Side-chain substitutions in a nanobody against a Leptospira PF12395 family protein

The target was a PF12395 family protein from Leptospira, possibly a single domain of it, with the sequence: MKKIEYSEIQISFSETTTYDLKQLNQKATSFWDDLSIGPIYHINTEVGQKKRQQWLFKNISFDEHYFSDFIQCLKEIHSIPKDLPITIWKGDCARDHLGLCFIISLLEGQNQIRVIHASKAYKELFHKDYEVFSTGQLSSEEISKIYEKSKENPFLTNLEKTNLKKEWETFLNSTNLLRVRKGDLVLSVEENHLDSFIIECAKKLDAQNSFCDAIRLIGTTLSDYEQLIQDRFWEYRLRTLITQGIFKIEGSLESYSTYKVKLTIK

The starting nanobody, numbered sequentially along its chain, was: QVQLVESGGGLVQAGGSLRLSCAASGSRYRMELFGWYRQAPGKQRDFLAVIPSDGATSYADSVKGRFTISRDNAKNTAYLQMNSLKVEDTAVYYCAAYKSYGEPGLYWGQGTQVTVSS

Predicted structure:
Amino acid sequence: MKKIEYSEIQISFSETTTYDLKQLNQKATSFWDDLSIGPIYHINTEVGQKKRQQWLFKNISFDEHYFSDFIQCLKEIHSIPKDLPITIWKGDCARDHLGLCFIISLLEGQNQIRVIHASKAYKELFHKDYEVFSTGQLSSEEISKIYEKSKENPFLTNLEKTNLKKEWETFLNSTNLLRVRKGDLVLSVEENHLDSFIIECAKKLDAQNSFCDAIRLIGTTLSDYEQLIQDRFWEYRLRTLITQGIFKIEGSLESYSTYKVKLTIK
Amino acid sequence: QVQLVESGGGLVQAGGSLRLSCAASGSRYRMELFGWYRQAPGKQRDFLAVIPSDGATSYADSVKGRFTISRDNAKNTAYLQMNSLKVEDTAVYYCAAYKSYGEPGLYWGQGTQVTVSS
């Protein structure tokens, strides 16, 4: 079998970015899992991975392909030749930062690694007031220009890799189910961190007086909250608030498109 | 980048109909949600309708019975059929879409003008 010769491989946390990089004749792959939600305690082990899969299946209703897709991602990362340089693309969101930390931990410091801080590069290249938090927000032309600017970024030093690995260990040892961005940091928070905002959105939709479609409530949290949190995590918290008696339900709990809610408190 | 392109706006007489379209491009995954909103001059953006990938719909009371949201999952496109239009329906109409799988993201279109004349 004839091997295609590449001088590096690109890793992104966005399928769109990976597609664009491949159209630019780059070897590219994605790590797509959203480590900002759900258990990541000891996710570097098979036990931790299975506990995460079980939690996601039970509470987030991820499809049947989650585990096989996760394992395939791991196989692709582990198959990268040790002497092949890696360029990792990240935006300024919790999901991408956790992905960076995880990839660094999987590679065990053996590859030369370059990081493209795409949000920062966007701001420097285009001088716009508009902020970009995910590489998926970038056009293919913007990806190309950021790549040309950043392709000679210095490789991470051993100290930088060590610091990212130490940061990753704090997440591995946390039993929290939610990680969020606070300023320049990504922090573990209590899973109910979002609950007061759900209640505020429900009040804006007049759910104290009449039943409100759950899909409309979830849509409001997605549009109005200060950062993007996965829709199914918002709904997981809504279901928890129903169990706690904060909301009444009408309909079935198959998905947030199948029920309505009403606040029981004022 | 996921991009939303609205079309179908324009000028229409009161009592008439328009059909808006919103095509999502740049994602291999279908959008989990499509929504329609509108904003009249000097007013806040109003929710109109939302449709998830399984097709169950939700509407604002002000348009229920007159507006119908639908979607074509194969084309990654949402539609808003607007019947019995009133002068009060004059606004810029915005499509919103949420991608859940792969990389979660909320996206907005640039808007399309609808003007209802008496």

All structures and binding effects described here were computed, and none was measured.

The first candidate carried Y98→R in the binder's CDR3. The tyrosine had packed against target L222 and D231, hydrogen bonding to D231 and its backbone. The mutation was predicted to leave the binder's hold on the target far looser than that of the starting design. No reliable binding arrangement emerged, so the cause could only be inferred: a flexible, charged chain probably could not replace the flat ring, even beside an aspartate.

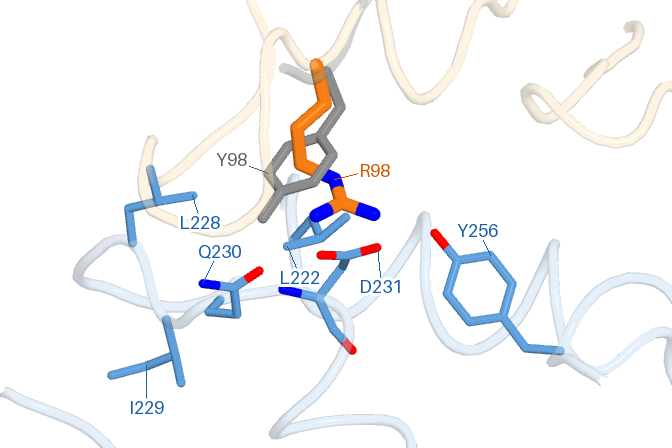
Y98→R laid onto the starting pose near target L222, L228 and D231, with the old side chain gray, the new one orange and target residues blue. In every panel, a dashed line is a polar contact in that particular model; only those that persist from model to model count as bonds in the text.

A56→E changed a small CDR2 residue that rested against target S257. After this mutation, the binder was expected to bind much more loosely, and its position on the target became uncertain. The spot may have had too little room for a longer, charged side chain. The starting design was retained.

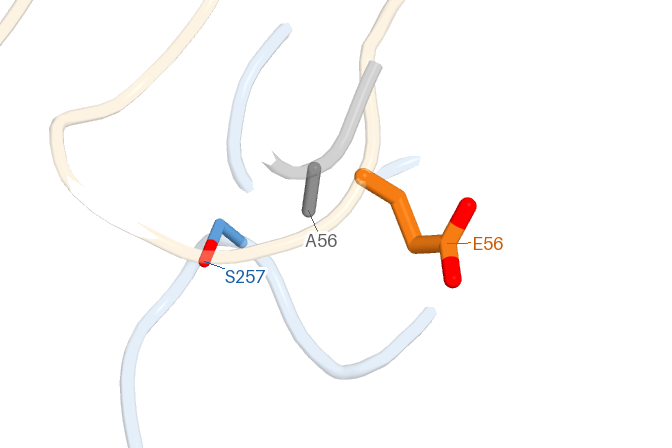
A56→E beside target S257.

Also in CDR2, P52→L replaced a proline that packed on the target's helical residue I215. Under this mutation, predicted affinity went up sharply. The leucine lay against Y256 and S257 in a target loop, while binder L33 lost its contact with I215. A larger nonpolar side chain plausibly covered the tyrosine's surface in a way that proline could not. This candidate became the best design so far.

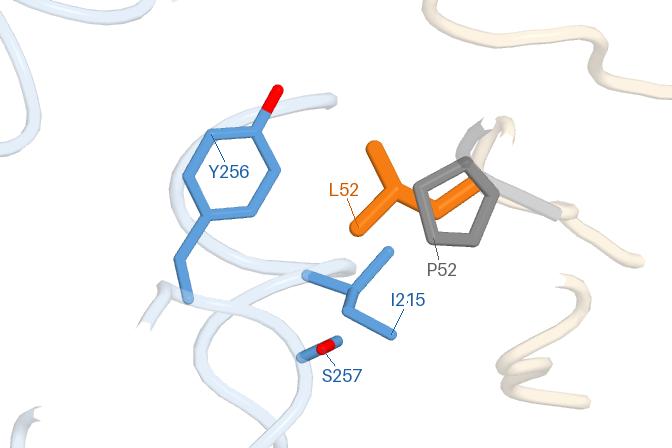
P52→L with target I215, Y256 and S257.

G102→R added a side chain in CDR3 where glycine had only grazed target E15, W32 and R95. With it in place, modelled binding rose. The arginine packed on W32 and formed salt bridges with E15, D63 and D69. Binder Y101 gained a hydrogen bond to D63, and E103 one to the E15 backbone, although other contacts were lost or rearranged. The benefit may have come from reaching W32 or from restraining a flexible loop, and did not necessarily depend on charge. The mutation was carried forward.

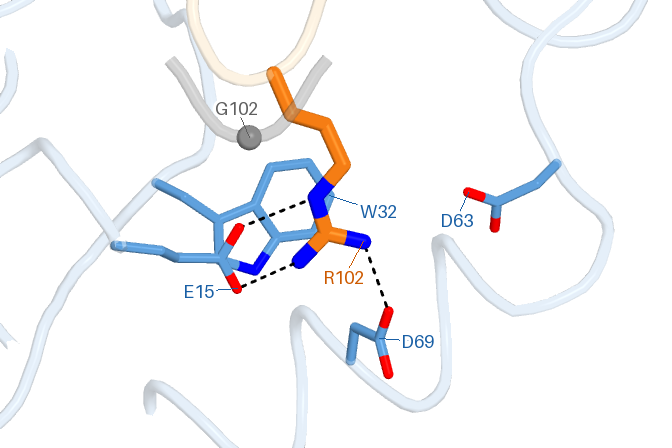
G102→R among target E15, W32, D63 and D69.

Y59→R altered a CDR2 residue that made only glancing contact with target R216. It left the predicted hold on the target about as it was in the best design so far. The arginine was equally remote from R216, and binder Y107 lost its packing on target Q137. Position 59 seemed too peripheral for the added charge to matter, and the tyrosine was kept.

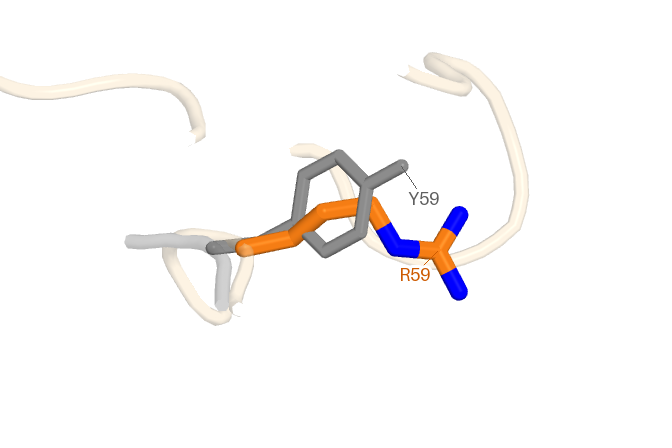
Y59→R, with no target residue near enough to be drawn.

G105→R replaced a CDR3 glycine that lightly brushed target Q137 and L228. Afterwards, the binder was predicted to bind far more loosely. The arginine packed on Q137, and binder E32 gained a salt bridge with target R232. However, binder R102 lost its salt bridge with D63, L106 its backbone hydrogen bond to Q137, and Y107 its packing on G136. The bulky side chain had probably displaced the loop, and it was not adopted.

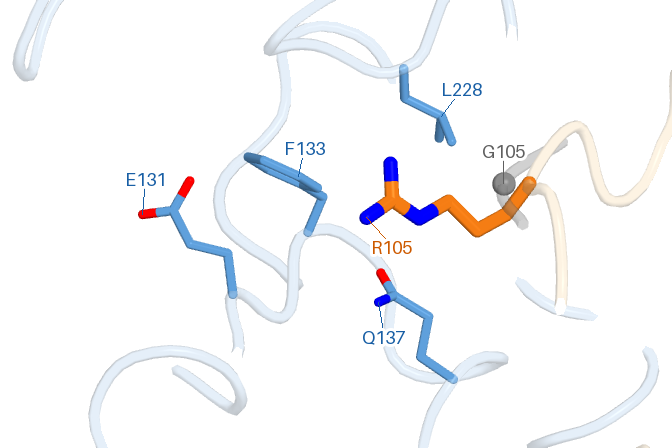
G105→R near target E131, F133, Q137 and L228.

Y101→G removed a CDR3 side chain that hydrogen bonded to target D63 and packed on R232. Under this mutation, computed affinity went up. The glycine made no lasting contact, but binder S100 regained a hydrogen bond to D231 and R102 packed on D69. R102 also lost its salt bridge with E15, and L106 its contacts with Q137 and S223. These exchanges did not clearly explain the gain, though a smaller, more flexible residue may have let its neighbours settle. The candidate became the best design so far.

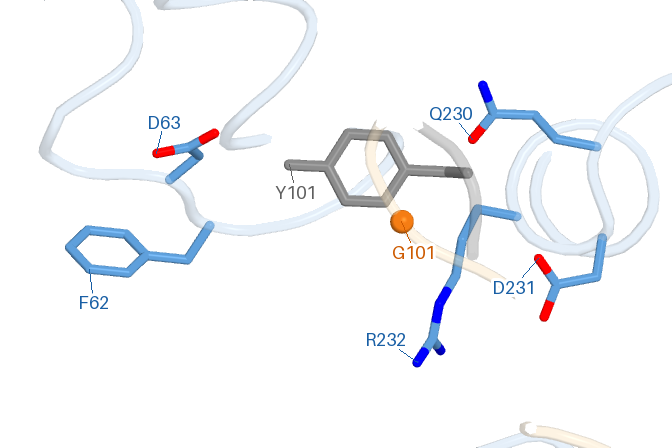
Y101→G near target D63, D231 and R232.

L52→E exchanged the CDR2 leucine that lay against target Y256 and S257. With the glutamate in place, predicted binding fell. The new side chain touched I215 and S257 but no longer Y256. A carboxylate was presumably a poor match for this largely nonpolar patch, and the leucine stayed.

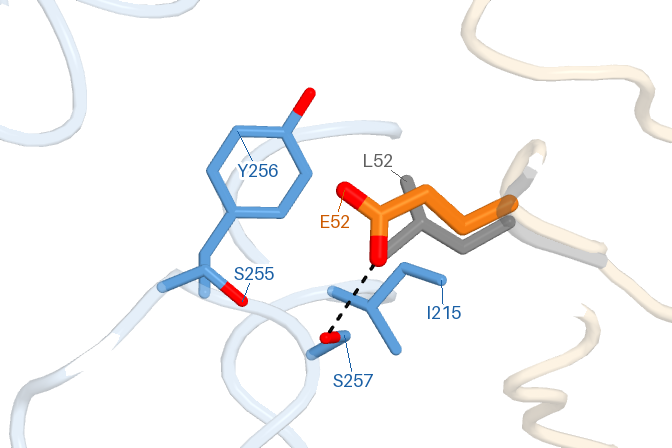
L52→E with target I215, S255, Y256 and S257.

D54→E lengthened a CDR2 residue that hydrogen bonded to target S257. This left the modelled hold looser than in the best design so far. The hydrogen bond persisted, so the contacts offered no direct explanation. The extra methylene may have made the same bond harder to form without strain. The aspartate was retained.

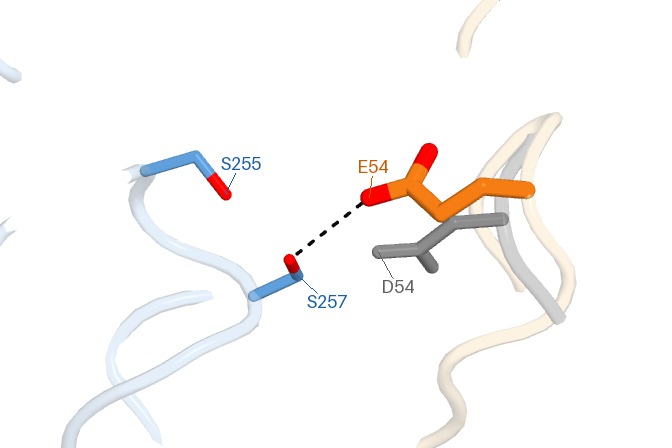
D54→E beside target S255 and S257.

R102→S shortened the CDR3 arginine, which by then packed on target W32 and D69, formed salt bridges with D63 and D69, and hydrogen bonded to R95 through its backbone. After the mutation, the binder was expected to bind much as before. The serine kept the bond to R95 and made another to the W32 backbone, while binder E103 no longer lay close to the like-charged E15. The salt bridges thus appeared replaceable, perhaps because exposed ion pairs compete with water. With no clear gain, R102 was kept.

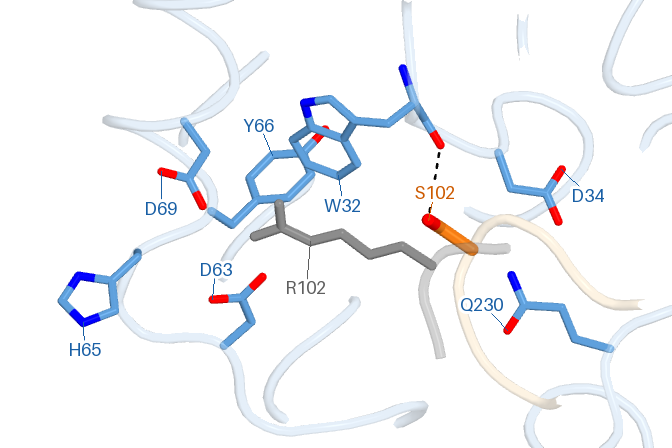
R102→S near target W32, D63, Y66 and D69.

Y59→I returned to the CDR2 tyrosine that skimmed target R216. Under this mutation, predicted affinity held roughly steady. The isoleucine had no persistent contact with the target, again suggesting that this position contributed little. The best design so far was unchanged.

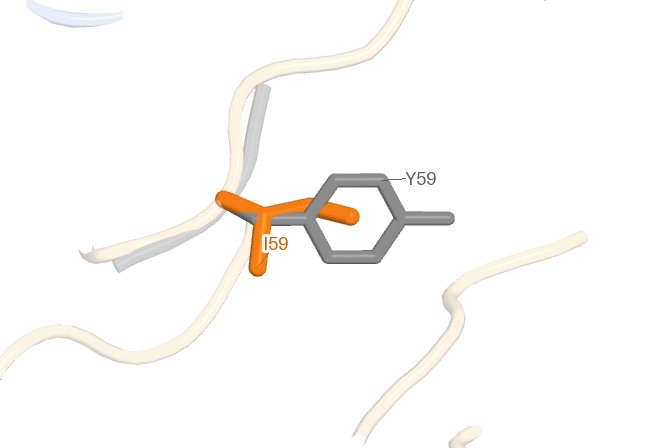
Y59→I, with no target residue within drawing range.

Y98→H changed the CDR3 tyrosine, which now packed on target L222, L228, Q230 and D231 and still hydrogen bonded to D231 and its backbone. With histidine in place, computed binding stayed about level. It preserved all these contacts except that with L228, and the backbone of binder G101 gained a hydrogen bond to Q230. A smaller ring able to hydrogen bond apparently served the same role. The tyrosine was retained.

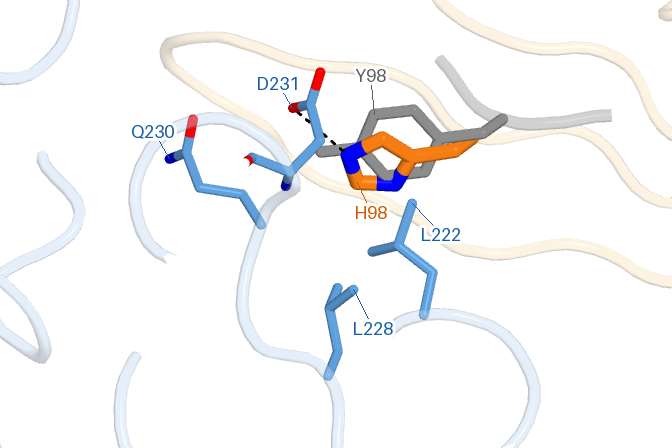
Y98→H with target L222, L228, Q230 and D231.

Y98→K replaced the same tyrosine, with its packing from L222 to D231 and its hydrogen bonds. It left the predicted hold far looser. The lysine formed a salt bridge with D231 but lost L222, L228 and Q230, and binder S100 lost its own bond to D231. New contacts elsewhere in CDR3, including a salt bridge from E103 to target R95, did not compensate. Charge pairing seemed a poor substitute for the ring, and the candidate was set aside.

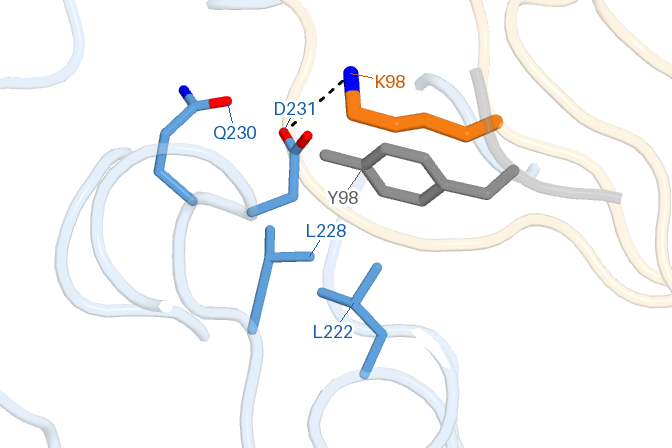
Y98→K near target L222, L228, Q230 and D231.

Y98→E placed an acid where the tyrosine had rested on target L222, L228, Q230 and D231. After this mutation, the binder was predicted to bind much more loosely, and no dependable arrangement of the complex was obtained. Like arginine and lysine, glutamate lacked a ring, and it may also have been repelled by D231. It was not carried forward.

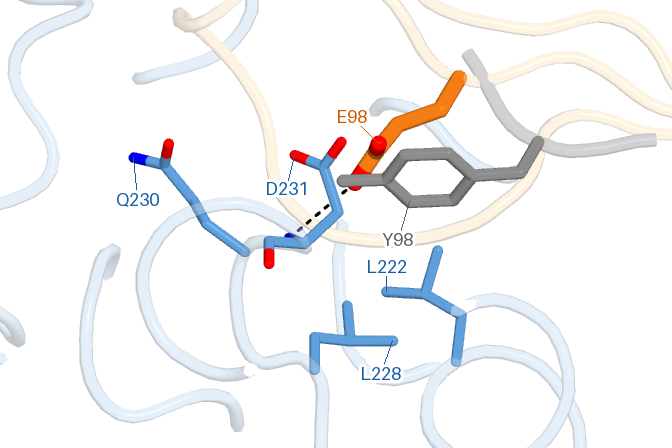
Y98→E beside target L222, L228, Q230 and D231.

D54→N removed the charge from the CDR2 aspartate that bonded to target S257. Under this mutation, modelled affinity held about steady. The asparagine kept the hydrogen bond, and binder R28 gained packing on target Y19. Together with the glutamate result, this suggested that length mattered more here than charge. The aspartate remained.

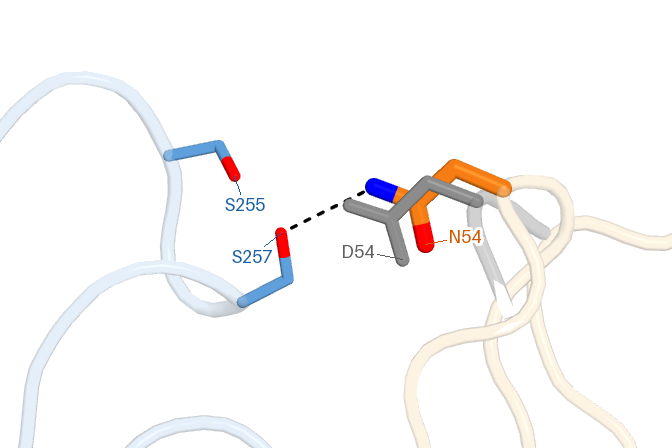
D54→N with target S255 and S257.

The best design overall combined P52→L, G102→R and Y101→G. It had a confidently modelled interface and was predicted to bind far more tightly than the starting nanobody. Its sequence was: QVQLVESGGGLVQAGGSLRLSCAASGSRYRMELFGWYRQAPGKQRDFLAVILSDGATSYADSVKGRFTISRDNAKNTAYLQMNSLKVEDTAVYYCAAYKSGREPGLYWGQGTQVTVSS

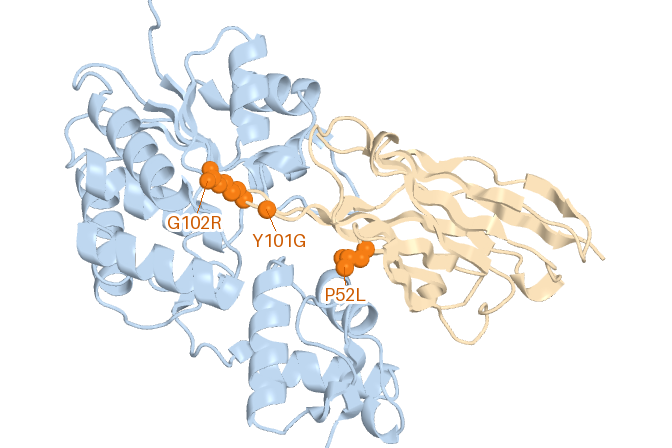
The whole final complex, with the target pale blue, the binder pale orange and the side chains that differ from the start as orange spheres.

Taken together, the predictions favored a binder anchored by CDR3 and CDR2. In CDR3, position 98 needed a hydrogen-bonding ring, tyrosine or histidine, lying against target L222, Q230 and D231. Glycine was preferred to tyrosine at 101, while arginine and serine served about equally at 102, near target W32. In CDR2, the target loop at Y256 and S257 favored nonpolar leucine at 52, a short polar aspartate or asparagine at 54, and the small alanine at 56. Binder F47, V50 and S58 also contacted target R216, I215 and D213, respectively, but were never varied, and position 59 tolerated both replacements tried.

The predictions argued against flexible, charged side chains at 98, glutamate at 52, 54 or 56, and arginine in place of glycine at 105. Despite the acidic residues on this face of the target, they favored side chains of fitting shape and length more consistently than added salt bridges.